# Side-chain changes in a minibinder against a BrnT family toxin

Target, a bacterial BrnT family toxin: MIKFDWDPAKAASNLRKHGVSFEEAKSVFYDEFAIQFYDASHSSDEERFLMLGMSSGAHLLLVCHCERDSGGVIRIISARKATQHESSFYGQ

Starting minibinder, 81 residues: MSEALKKLKELEEEIKKIKNKEDAKRVAKKIKEFVREYNIDDYSDEEEDQYVYILLLFRRKIAKVSGNPKGPNYFKIYFEQ

Folding the sequences together gives this model.
């Protein structure tokens, strides 16, 4: 079972801005076909990754996250629907 | 077109030309230089979209030159020079 955490204030603002709950974003991590990649834009404080995957609501999402406890906990930072351009990478 | 967007499009072309691990290391250094010069908090929507696109493209190229390794940590080594 994958463990998740997040900042509740960030989850609320993300829902207002992007229309995506972090509860839905969690489901992307169970997609066997999701694509995970490194986000080079952050310094070494906390490495960030992007996950392009299908949600339980049948939306393709881009989920920004970092890992805690040696990968035992996934912290969700932001989530939005993938653009059409980004979607072309899914399933390839 | 903004200067950041011009550089992101140049990076896209360089990523397309990656043929081996040495190319990948060189291009990763240029991506690292870009993110140091242009703060992600200042990206326009168009710049952010292009930035995520080049990361996806870079991931695809690294997988090809490295024999399709799995997991994002493999890409990270190219940025730790």
């Amino acid at each position: 079972m994958i463990k998740f955490d997040w900042d509740p204030a960030k989850a609320a603002s993300n829902l207002r801005k992007h229309g995506v709950s972090f509860e839905e974003a969690k489901s992307v991590f169970y997609d066997e076909f999701a694509i995970q990649f490194y986000d080079a834009s952050h310094s070494s404080d906390e490495e960030r990754f992007l996950m392009l995957g299908m949600s339980s609501g049948a939306h393709l999402l881009l989920v920004c996250h970092c890992e805690r406890d040696s990968g035992g906990v996934i912290r969700i930072i932001s989530a939005r629907k993938a653009t059409q351009h980004e979607s072309s990478f899914y399933g390839q | 077109m903004s200067e950041a967007l011009k550089k992101l499009k140049e990076l896209e072309e360089e990523i397309k030309k990656i043929k081996n691990k040495e190319d990948a290391k060189r291009v990763a250094k240029k991506i690292k230089e870009f993110v140091r010069e242009y703060n992600i908090d200042d990206y326009s929507d168009e710049e952010e979209d292009q930035y995520v696109y080049i990361l996806l493209l870079f991931r695809r190229k690294i997988a090809k030159v490295s024999g399709n390794p799995k997991g994002p940590n493999y890409f990270k080594i190219y940025f730790e020079q």

The target site included a strand surface bearing Ile35, Phe37, Tyr38 and Phe49, a loop from Asp39 to His42, and a helix bearing His85, Glu86 and Phe89. The binder met it mainly with its third and fourth helices. All changes below were made in the binder. Every structure and outcome came from computational prediction, and none was confirmed by experiment.

## 1. Tyr53Gln, Asn73Trp and Lys76Tyr

Binder Tyr53, in helix 3, lay against target His85 and Phe89, while loop residue Asn73 grazed target Phe49. Lys76, in helix 4, touched target Tyr38 and formed a salt bridge with Glu47.

Predicted binding was much weaker, with no reliable placement of the binder. Losing an aromatic contact, losing a charge pair or adding bulk could each have been responsible. The starting design remained the running best.

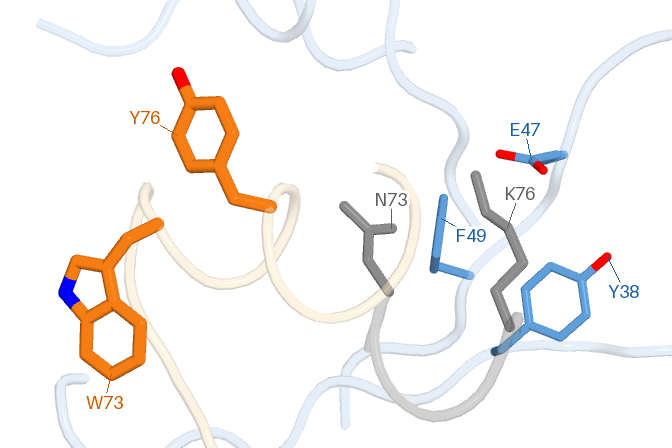
Lys76Tyr and Asn73Trp are overlaid on the earlier pose near target Tyr38, Glu47 and Phe49, with old side chains gray, new ones orange and target residues blue. Dashes in these pictures mark polar contacts in a single prediction; only those that persist from model to model count as bonds in the text.

## 2. Ile40Thr, Asp49Asn and Ser66Leu

Binder loop residue Ile40 rested on target Ser41. In helix 3, Asp49 sat near the like charge of target Glu86, and Ser66 had no stable target contact.

The set was predicted to boost binding and became the running best. Thr40 still met Ser41, Asn49 lightly touched target Arg80, Thr83 and Glu86, and Leu66 stayed off the interface. Binder Glu48 gained a salt bridge to Arg80, while Pro72 lost its packing. Relief of charge repulsion was a plausible cause, though Asp49Asn was never tried alone.

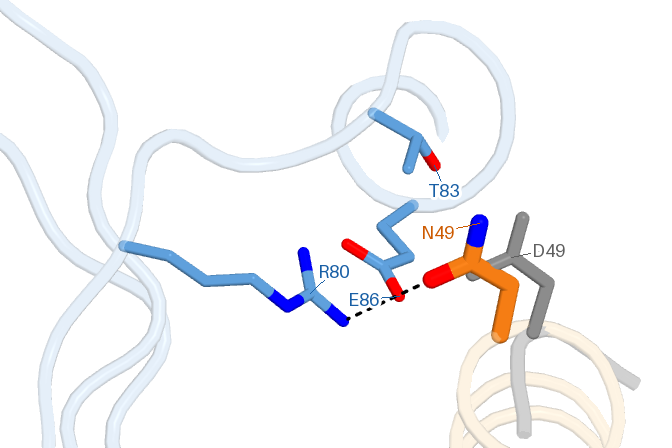
Asp49Asn is shown with target Arg80, Thr83 and Glu86.

## 3. Glu13Lys, Glu48Tyr and Tyr74Glu

Binder Glu13, in helix 1, had no lasting target contact, and Glu48 paired with target Arg80. Tyr74, in helix 4, lay across target Gln36, Phe37, Tyr38 and Phe49, with a backbone hydrogen bond to Tyr38.

These changes were predicted to diminish binding greatly and were dropped. No dependable pose emerged. A carboxylate at 74 probably suited that aromatic surface poorly, but the other changes may have contributed.

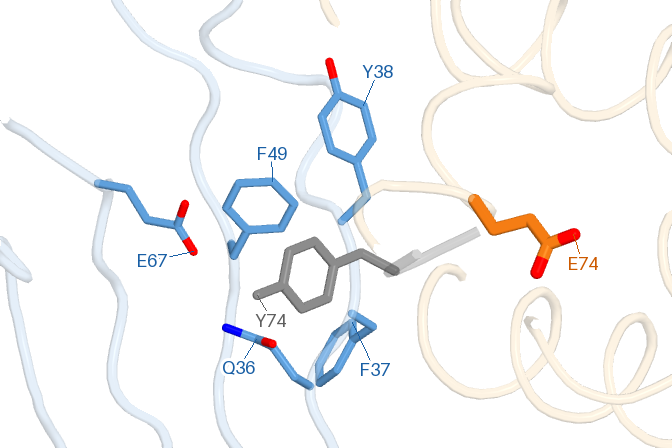
Tyr74Glu is overlaid on the earlier pose beside target Gln36, Phe37, Tyr38, Phe49 and Glu67.

## 4. Pro72Arg

Binder Pro72, in the loop before helix 4, only brushed target Gln36.

Predicted binding was essentially unchanged, so proline stayed. Arg72 reached target Gln36 and Phe49 and formed a salt bridge with Glu67, but binder Glu48 lost its bridge to target Arg80. The gain and loss may have cancelled.

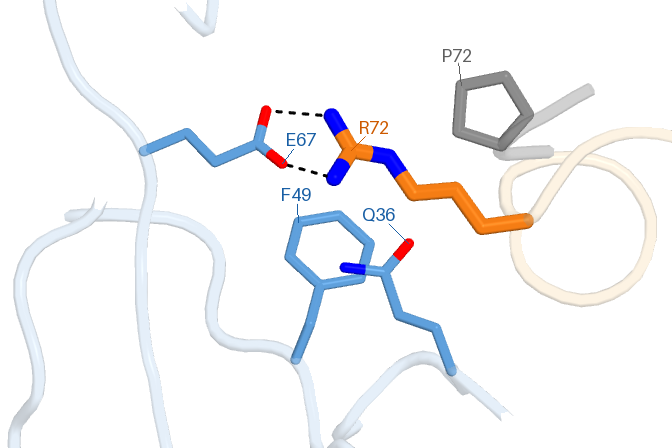
Pro72Arg is shown with target Gln36, Phe49 and Glu67.

## 5. Leu56Thr

Binder Leu56, in helix 3, nestled against target Phe37, Glu86 and Phe89.

This single change made predicted binding far weaker and was rejected. The binder could no longer be placed with confidence. Threonine is shorter, more polar and less favorable in a helix, so it probably could not fill the space between the two target rings as leucine did.

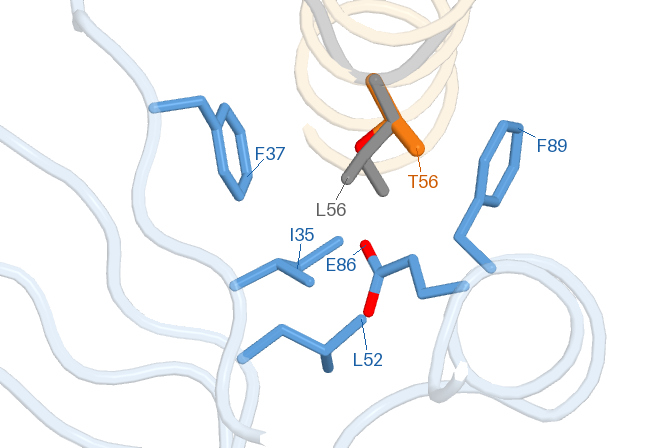
Leu56Thr is overlaid on the earlier pose among target Ile35, Phe37, Leu52, Glu86 and Phe89.

## 6. Tyr51Leu, Pro72Gln and Lys76Ser

Binder Tyr51, in helix 3, hydrogen-bonded to target Asp39 and the backbone of Ala40 and Ser41. Pro72 skimmed target Gln36, and Lys76 met target Tyr38 and Glu47.

Predicted binding fell sharply, and the running best stood. There was no trustworthy pose to inspect. Leucine cannot make tyrosine's side-chain hydrogen bonds, and serine cannot form a salt bridge, so either loss could have mattered.

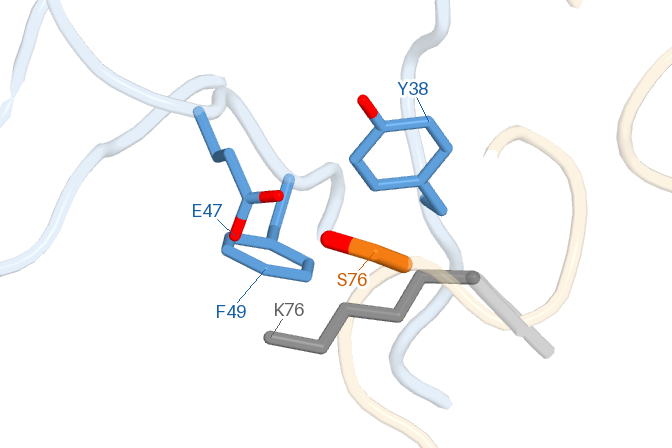
Lys76Ser is overlaid on the earlier pose near target Tyr38, Glu47 and Phe49.

## 7. Phe34Leu

Binder Phe34, in helix 2, made no steady contact with the target.

The change was predicted to boost binding and was carried forward. Leu34 also stayed clear of the target. Binder Pro72 regained contact with target Gln36, while Val35 lost target Ala40 and Glu48 lost its bridge to target Arg80. These shifts did not explain the gain, which may have arisen from packing within the binder.

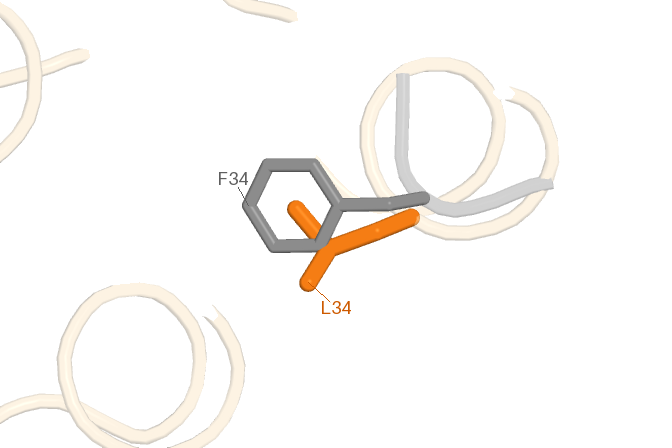
Phe34Leu is shown with no target residue close enough to draw.

## 8. Val35Phe and Lys76Asn

Binder Val35, in helix 2, touched target Ser41. Lys76 lay on target Tyr38 and paired with Glu47.

Predicted binding was much weaker, and neither change was kept. Phe35 reached target Ala40 as well as Ser41. Asn76 still touched Tyr38 but offered Glu47 only a neutral hydrogen bond. Crowding at 35 or the missing charge at 76 might have been the cause.

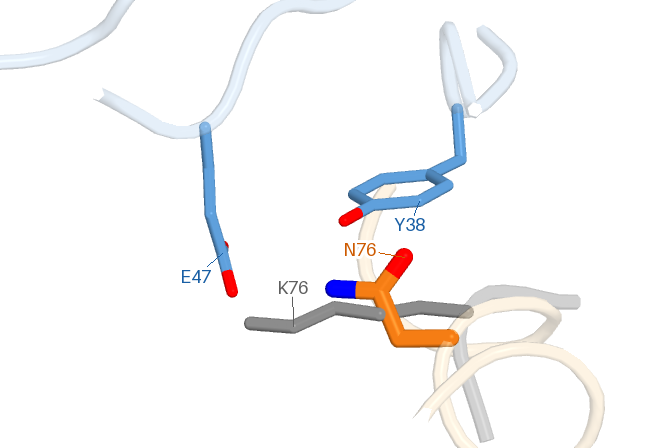
Lys76Asn is shown with target Tyr38 and Glu47.

## 9. Arg59Gly

Binder Arg59, in helix 3, stretched over target Ile35 and Phe37.

The substitution was predicted to diminish binding severely, so arginine stayed. Gly59 made no stable target contact. Arginine's long hydrocarbon stem had probably served as a hydrophobic cover, and glycine may also have loosened the helix.

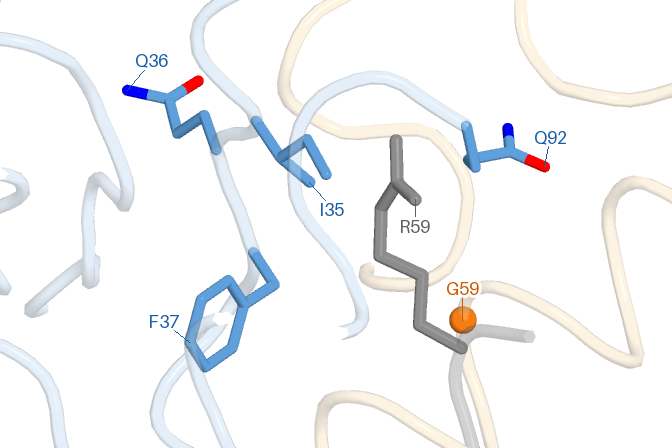
Arg59Gly is shown with target Ile35, Gln36, Phe37 and Gln92.

## 10. Val35Ile, Leu55Tyr and Leu56Met

Binder Val35 contacted target Ser41. Leu55 and Leu56 both pressed on target Phe37, with Leu56 also reaching Glu86 and Phe89.

Predicted binding was far weaker, and the set was discarded. The pose became uncertain even though all the replacements were largely hydrophobic. Shape therefore seemed to matter, although no single change could be blamed.

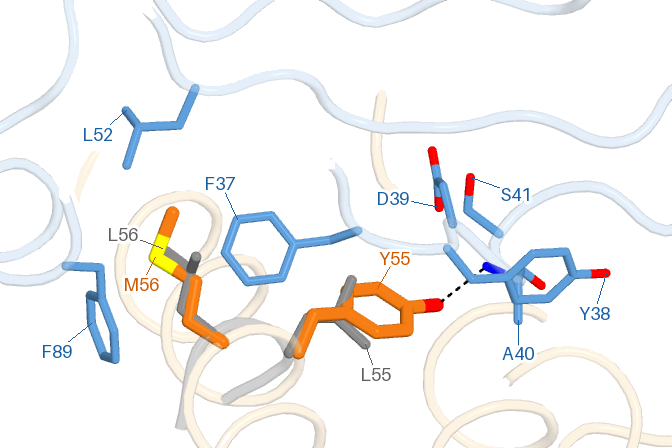
Leu56Met and Leu55Tyr are shown near target Phe37, Tyr38, Asp39, Leu52 and Phe89.

## 11. Lys6Arg, Glu48Tyr and Arg60Gln

Binder Lys6, in helix 1, had no regular target contact. In helix 3, Glu48 by now only grazed target Arg80, and Arg60 leaned on target Phe89.

Predicted binding was stronger, making this the running best. Arg6 stayed off the interface, Tyr48 brushed target Leu50 and Arg80, and Gln60 kept the Phe89 contact. Binder Leu56 gained target Leu52, and Asn73 gained target Tyr38 and a hydrogen bond to Glu47, while Pro72 and Phe79 lost contacts. A small reseating may have helped. Since tyrosine at 48 was tolerated here, it was unlikely to explain design 3 by itself.

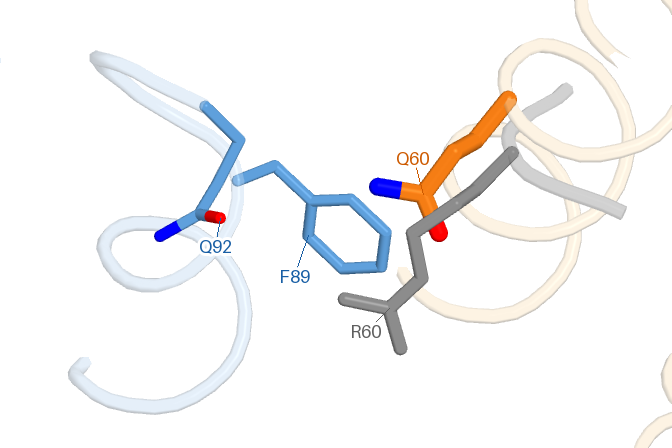
Arg60Gln is shown with target Phe89 and Gln92.

## 12. Tyr48Phe and Tyr51His

Binder Tyr48 lightly touched target Leu50 and Arg80. Tyr51 hydrogen-bonded to target Asp39 and the Ala40 and Ser41 backbone.

The pair was predicted to diminish binding greatly and was not adopted. Phe48 skimmed target Leu62 and Arg80. His51 kept the bond to Asp39 but lost those to the backbone, and other contacts shifted. Histidine's shorter reach was a likely cause, consistent with design 6, although neither design isolated position 51.

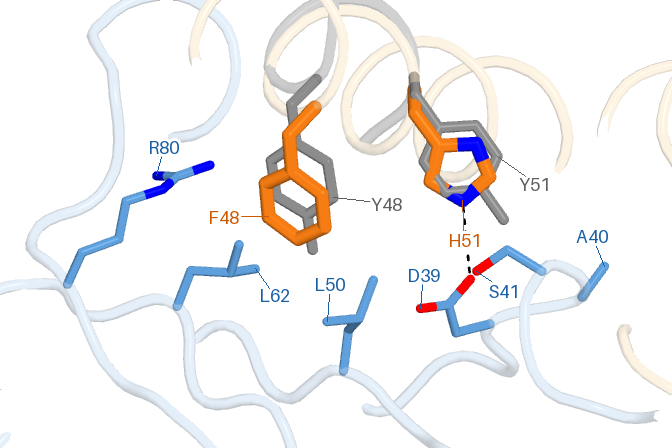
Tyr51His and Tyr48Phe are shown with target Asp39, Ala40, Ser41, Leu50, Leu62 and Arg80.

## 13. Asp41Glu and Ala63Ile

Neither binder Asp41, in a loop, nor Ala63, in helix 3, touched the target consistently.

Together the changes were predicted to boost binding, and both were kept. The longer Glu41 just reached target His42, while Ile63 remained off the interface. So light a contact hardly explained the improvement.

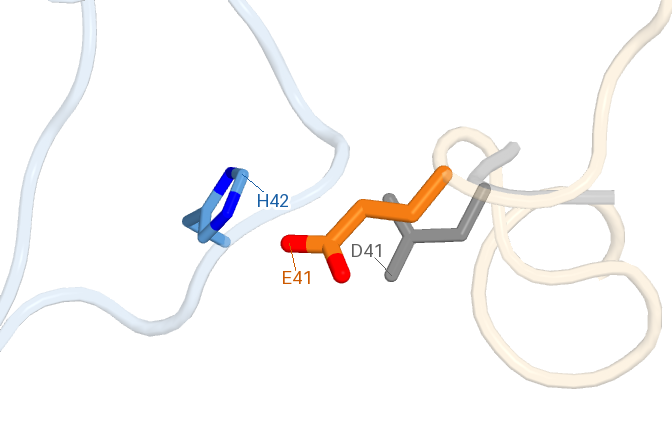
Asp41Glu is shown with target His42.

## 14. Asn49Trp, Tyr53Phe and Leu56Ser

Binder Asn49 hydrogen-bonded to target Arg80 and touched Thr83. Tyr53 met target His85 and Phe89, and Leu56 sat among target Phe37, Leu52, Glu86 and Phe89.

Predicted binding dropped steeply, leaving the running best in place. No convincing pose was found. A small polar residue at 56 was the leading suspect, given design 5, but tryptophan could also have crowded the polar site at 49.

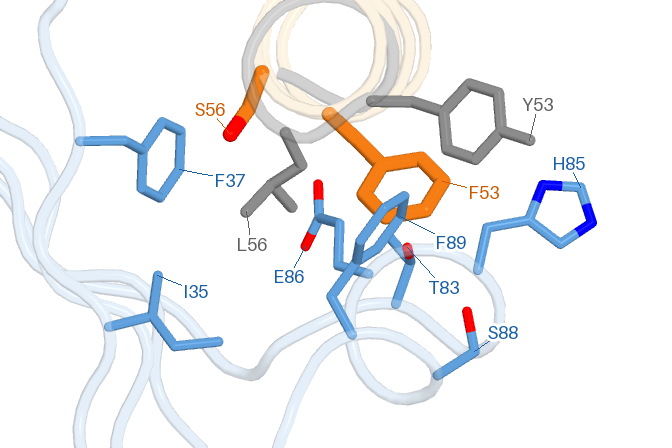
Leu56Ser and Tyr53Phe are overlaid on the earlier pose near target Phe37, His85, Glu86 and Phe89.

## 15. Tyr48Phe and Tyr74Glu

Binder Tyr48 grazed target Leu50, Leu62 and Arg80. Tyr74 rested on target Phe37 and Tyr38 and hydrogen-bonded to the Tyr38 backbone.

Predicted binding was weaker, so both tyrosines stayed. Phe48 kept light contacts, but Glu74 disengaged, and binder Arg59 and Asn73 lost contacts too. Binder Lys76 recovered its bridge to target Glu47, which had lapsed in the running best. As in design 3, losing the ring at 74 probably contributed to the decline.

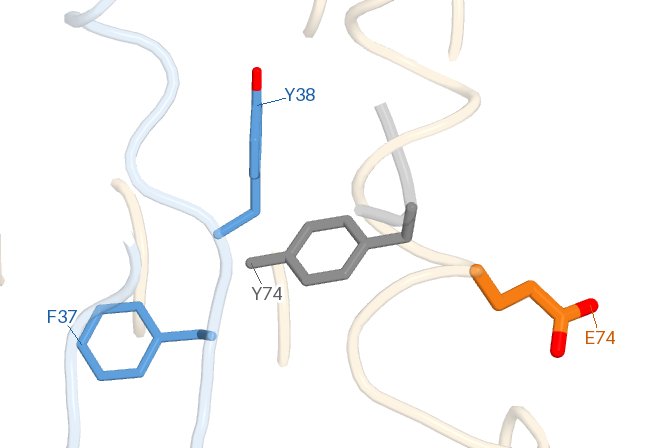
Tyr74Glu is shown with target Phe37 and Tyr38.

## 16. Arg36Asp, Gln50Glu and Ile77Ala

Binder Arg36, Gln50 and Ile77, in helices 2, 3 and 4 respectively, all lacked steady target contacts.

The combination was predicted to diminish binding and was set aside. The new residues also stayed off the target, yet binder Arg59 and Asn73 lost contacts while Lys76 regained target Tyr38 and Glu47. The cause was unclear, but added negative charge or poorer internal packing may have acted indirectly.

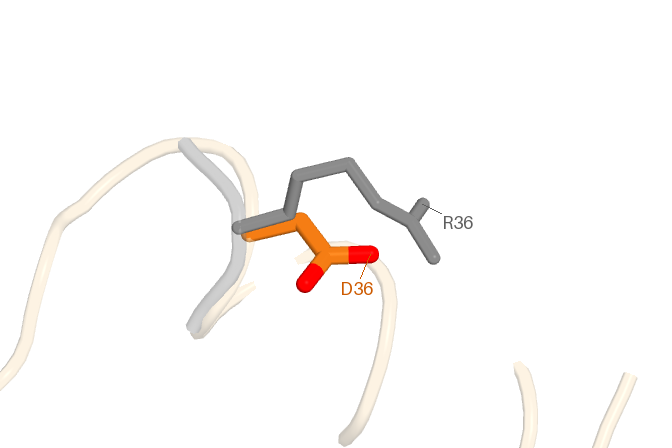
Arg36Asp is shown with no target residue close enough to draw.

## 17. Asn73Tyr

Binder Asn73 lay against target Tyr38 and hydrogen-bonded to Glu47.

Predicted binding was weaker, and asparagine was retained. Tyr73 instead met target Phe49 and hydrogen-bonded to Glu67. Binder Lys76 regained its salt bridge, but Tyr74 lost target Phe37 and its bond to the Tyr38 backbone, and Arg59 lost its bond to the target Gln36 backbone. The larger ring apparently disturbed its neighbor, which might also have happened with tryptophan in design 1.

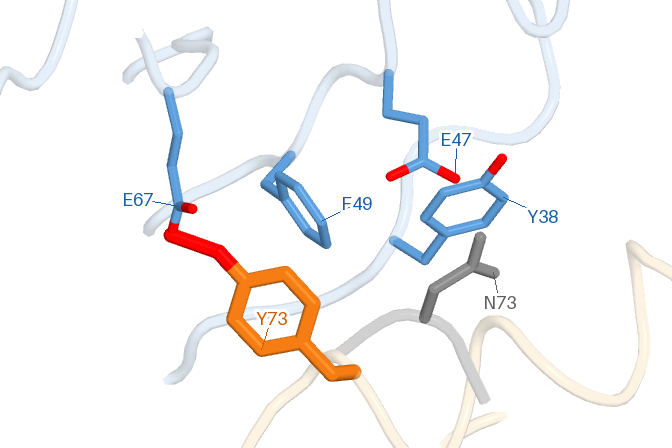
Asn73Tyr is shown with target Tyr38, Glu47, Phe49 and Glu67.

## What this target wants from a binder

Design 13 was the best overall, with a confidently modelled interface and much stronger predicted binding than the start. It carried Lys6Arg, Phe34Leu, Ile40Thr, Asp41Glu, Glu48Tyr, Asp49Asn, Arg60Gln, Ala63Ile and Ser66Leu.

Final sequence: MSEALRKLKELEEEIKKIKNKEDAKRVAKKIKELVREYNTEDYSDEEYNQYVYILLLFRQKIIKVLGNPKGPNYFKIYFEQ

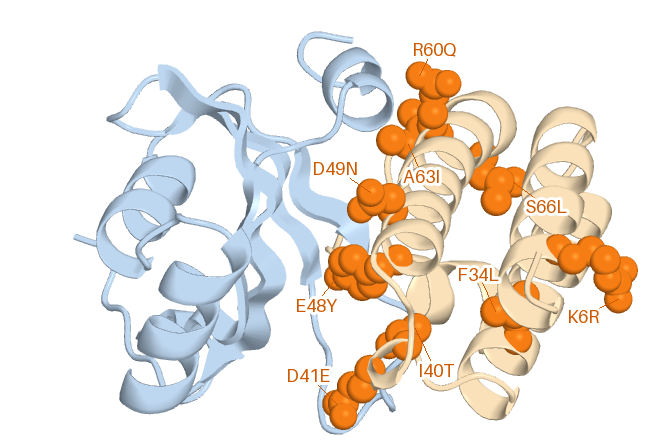
The final complex is shown with the target pale blue, the binder pale orange and the side chains that differ from the start as orange spheres.

The predictions favored a closely fitted hydrophobic face on binder helix 3, with Val52, Tyr53, Leu55, Leu56 and Leu57 covering the patch around target Phe37 and Phe89. Single changes gave the clearest support to leucine at 56, the long arginine at 59 over target Ile35 and Phe37, and a compact asparagine at 73 beside target Tyr38 and Glu47.

Grouped changes suggested keeping tyrosine at 51 to hydrogen-bond with the target's Asp39 to Ser41 loop, a ring at 74 against target Phe37 and Tyr38, and a neutral polar residue at 49 near target Arg80 and Glu86. Every design that replaced binder Lys76 fared poorly, but each had other changes, and the final interface did without its salt bridge.

The predictions argued against small or polar residues at 56, glycine at 59, bulky rings at 73 and acids at 49 or 74. They did not reliably reward an added salt bridge, and they responded in both directions to changes away from the interface.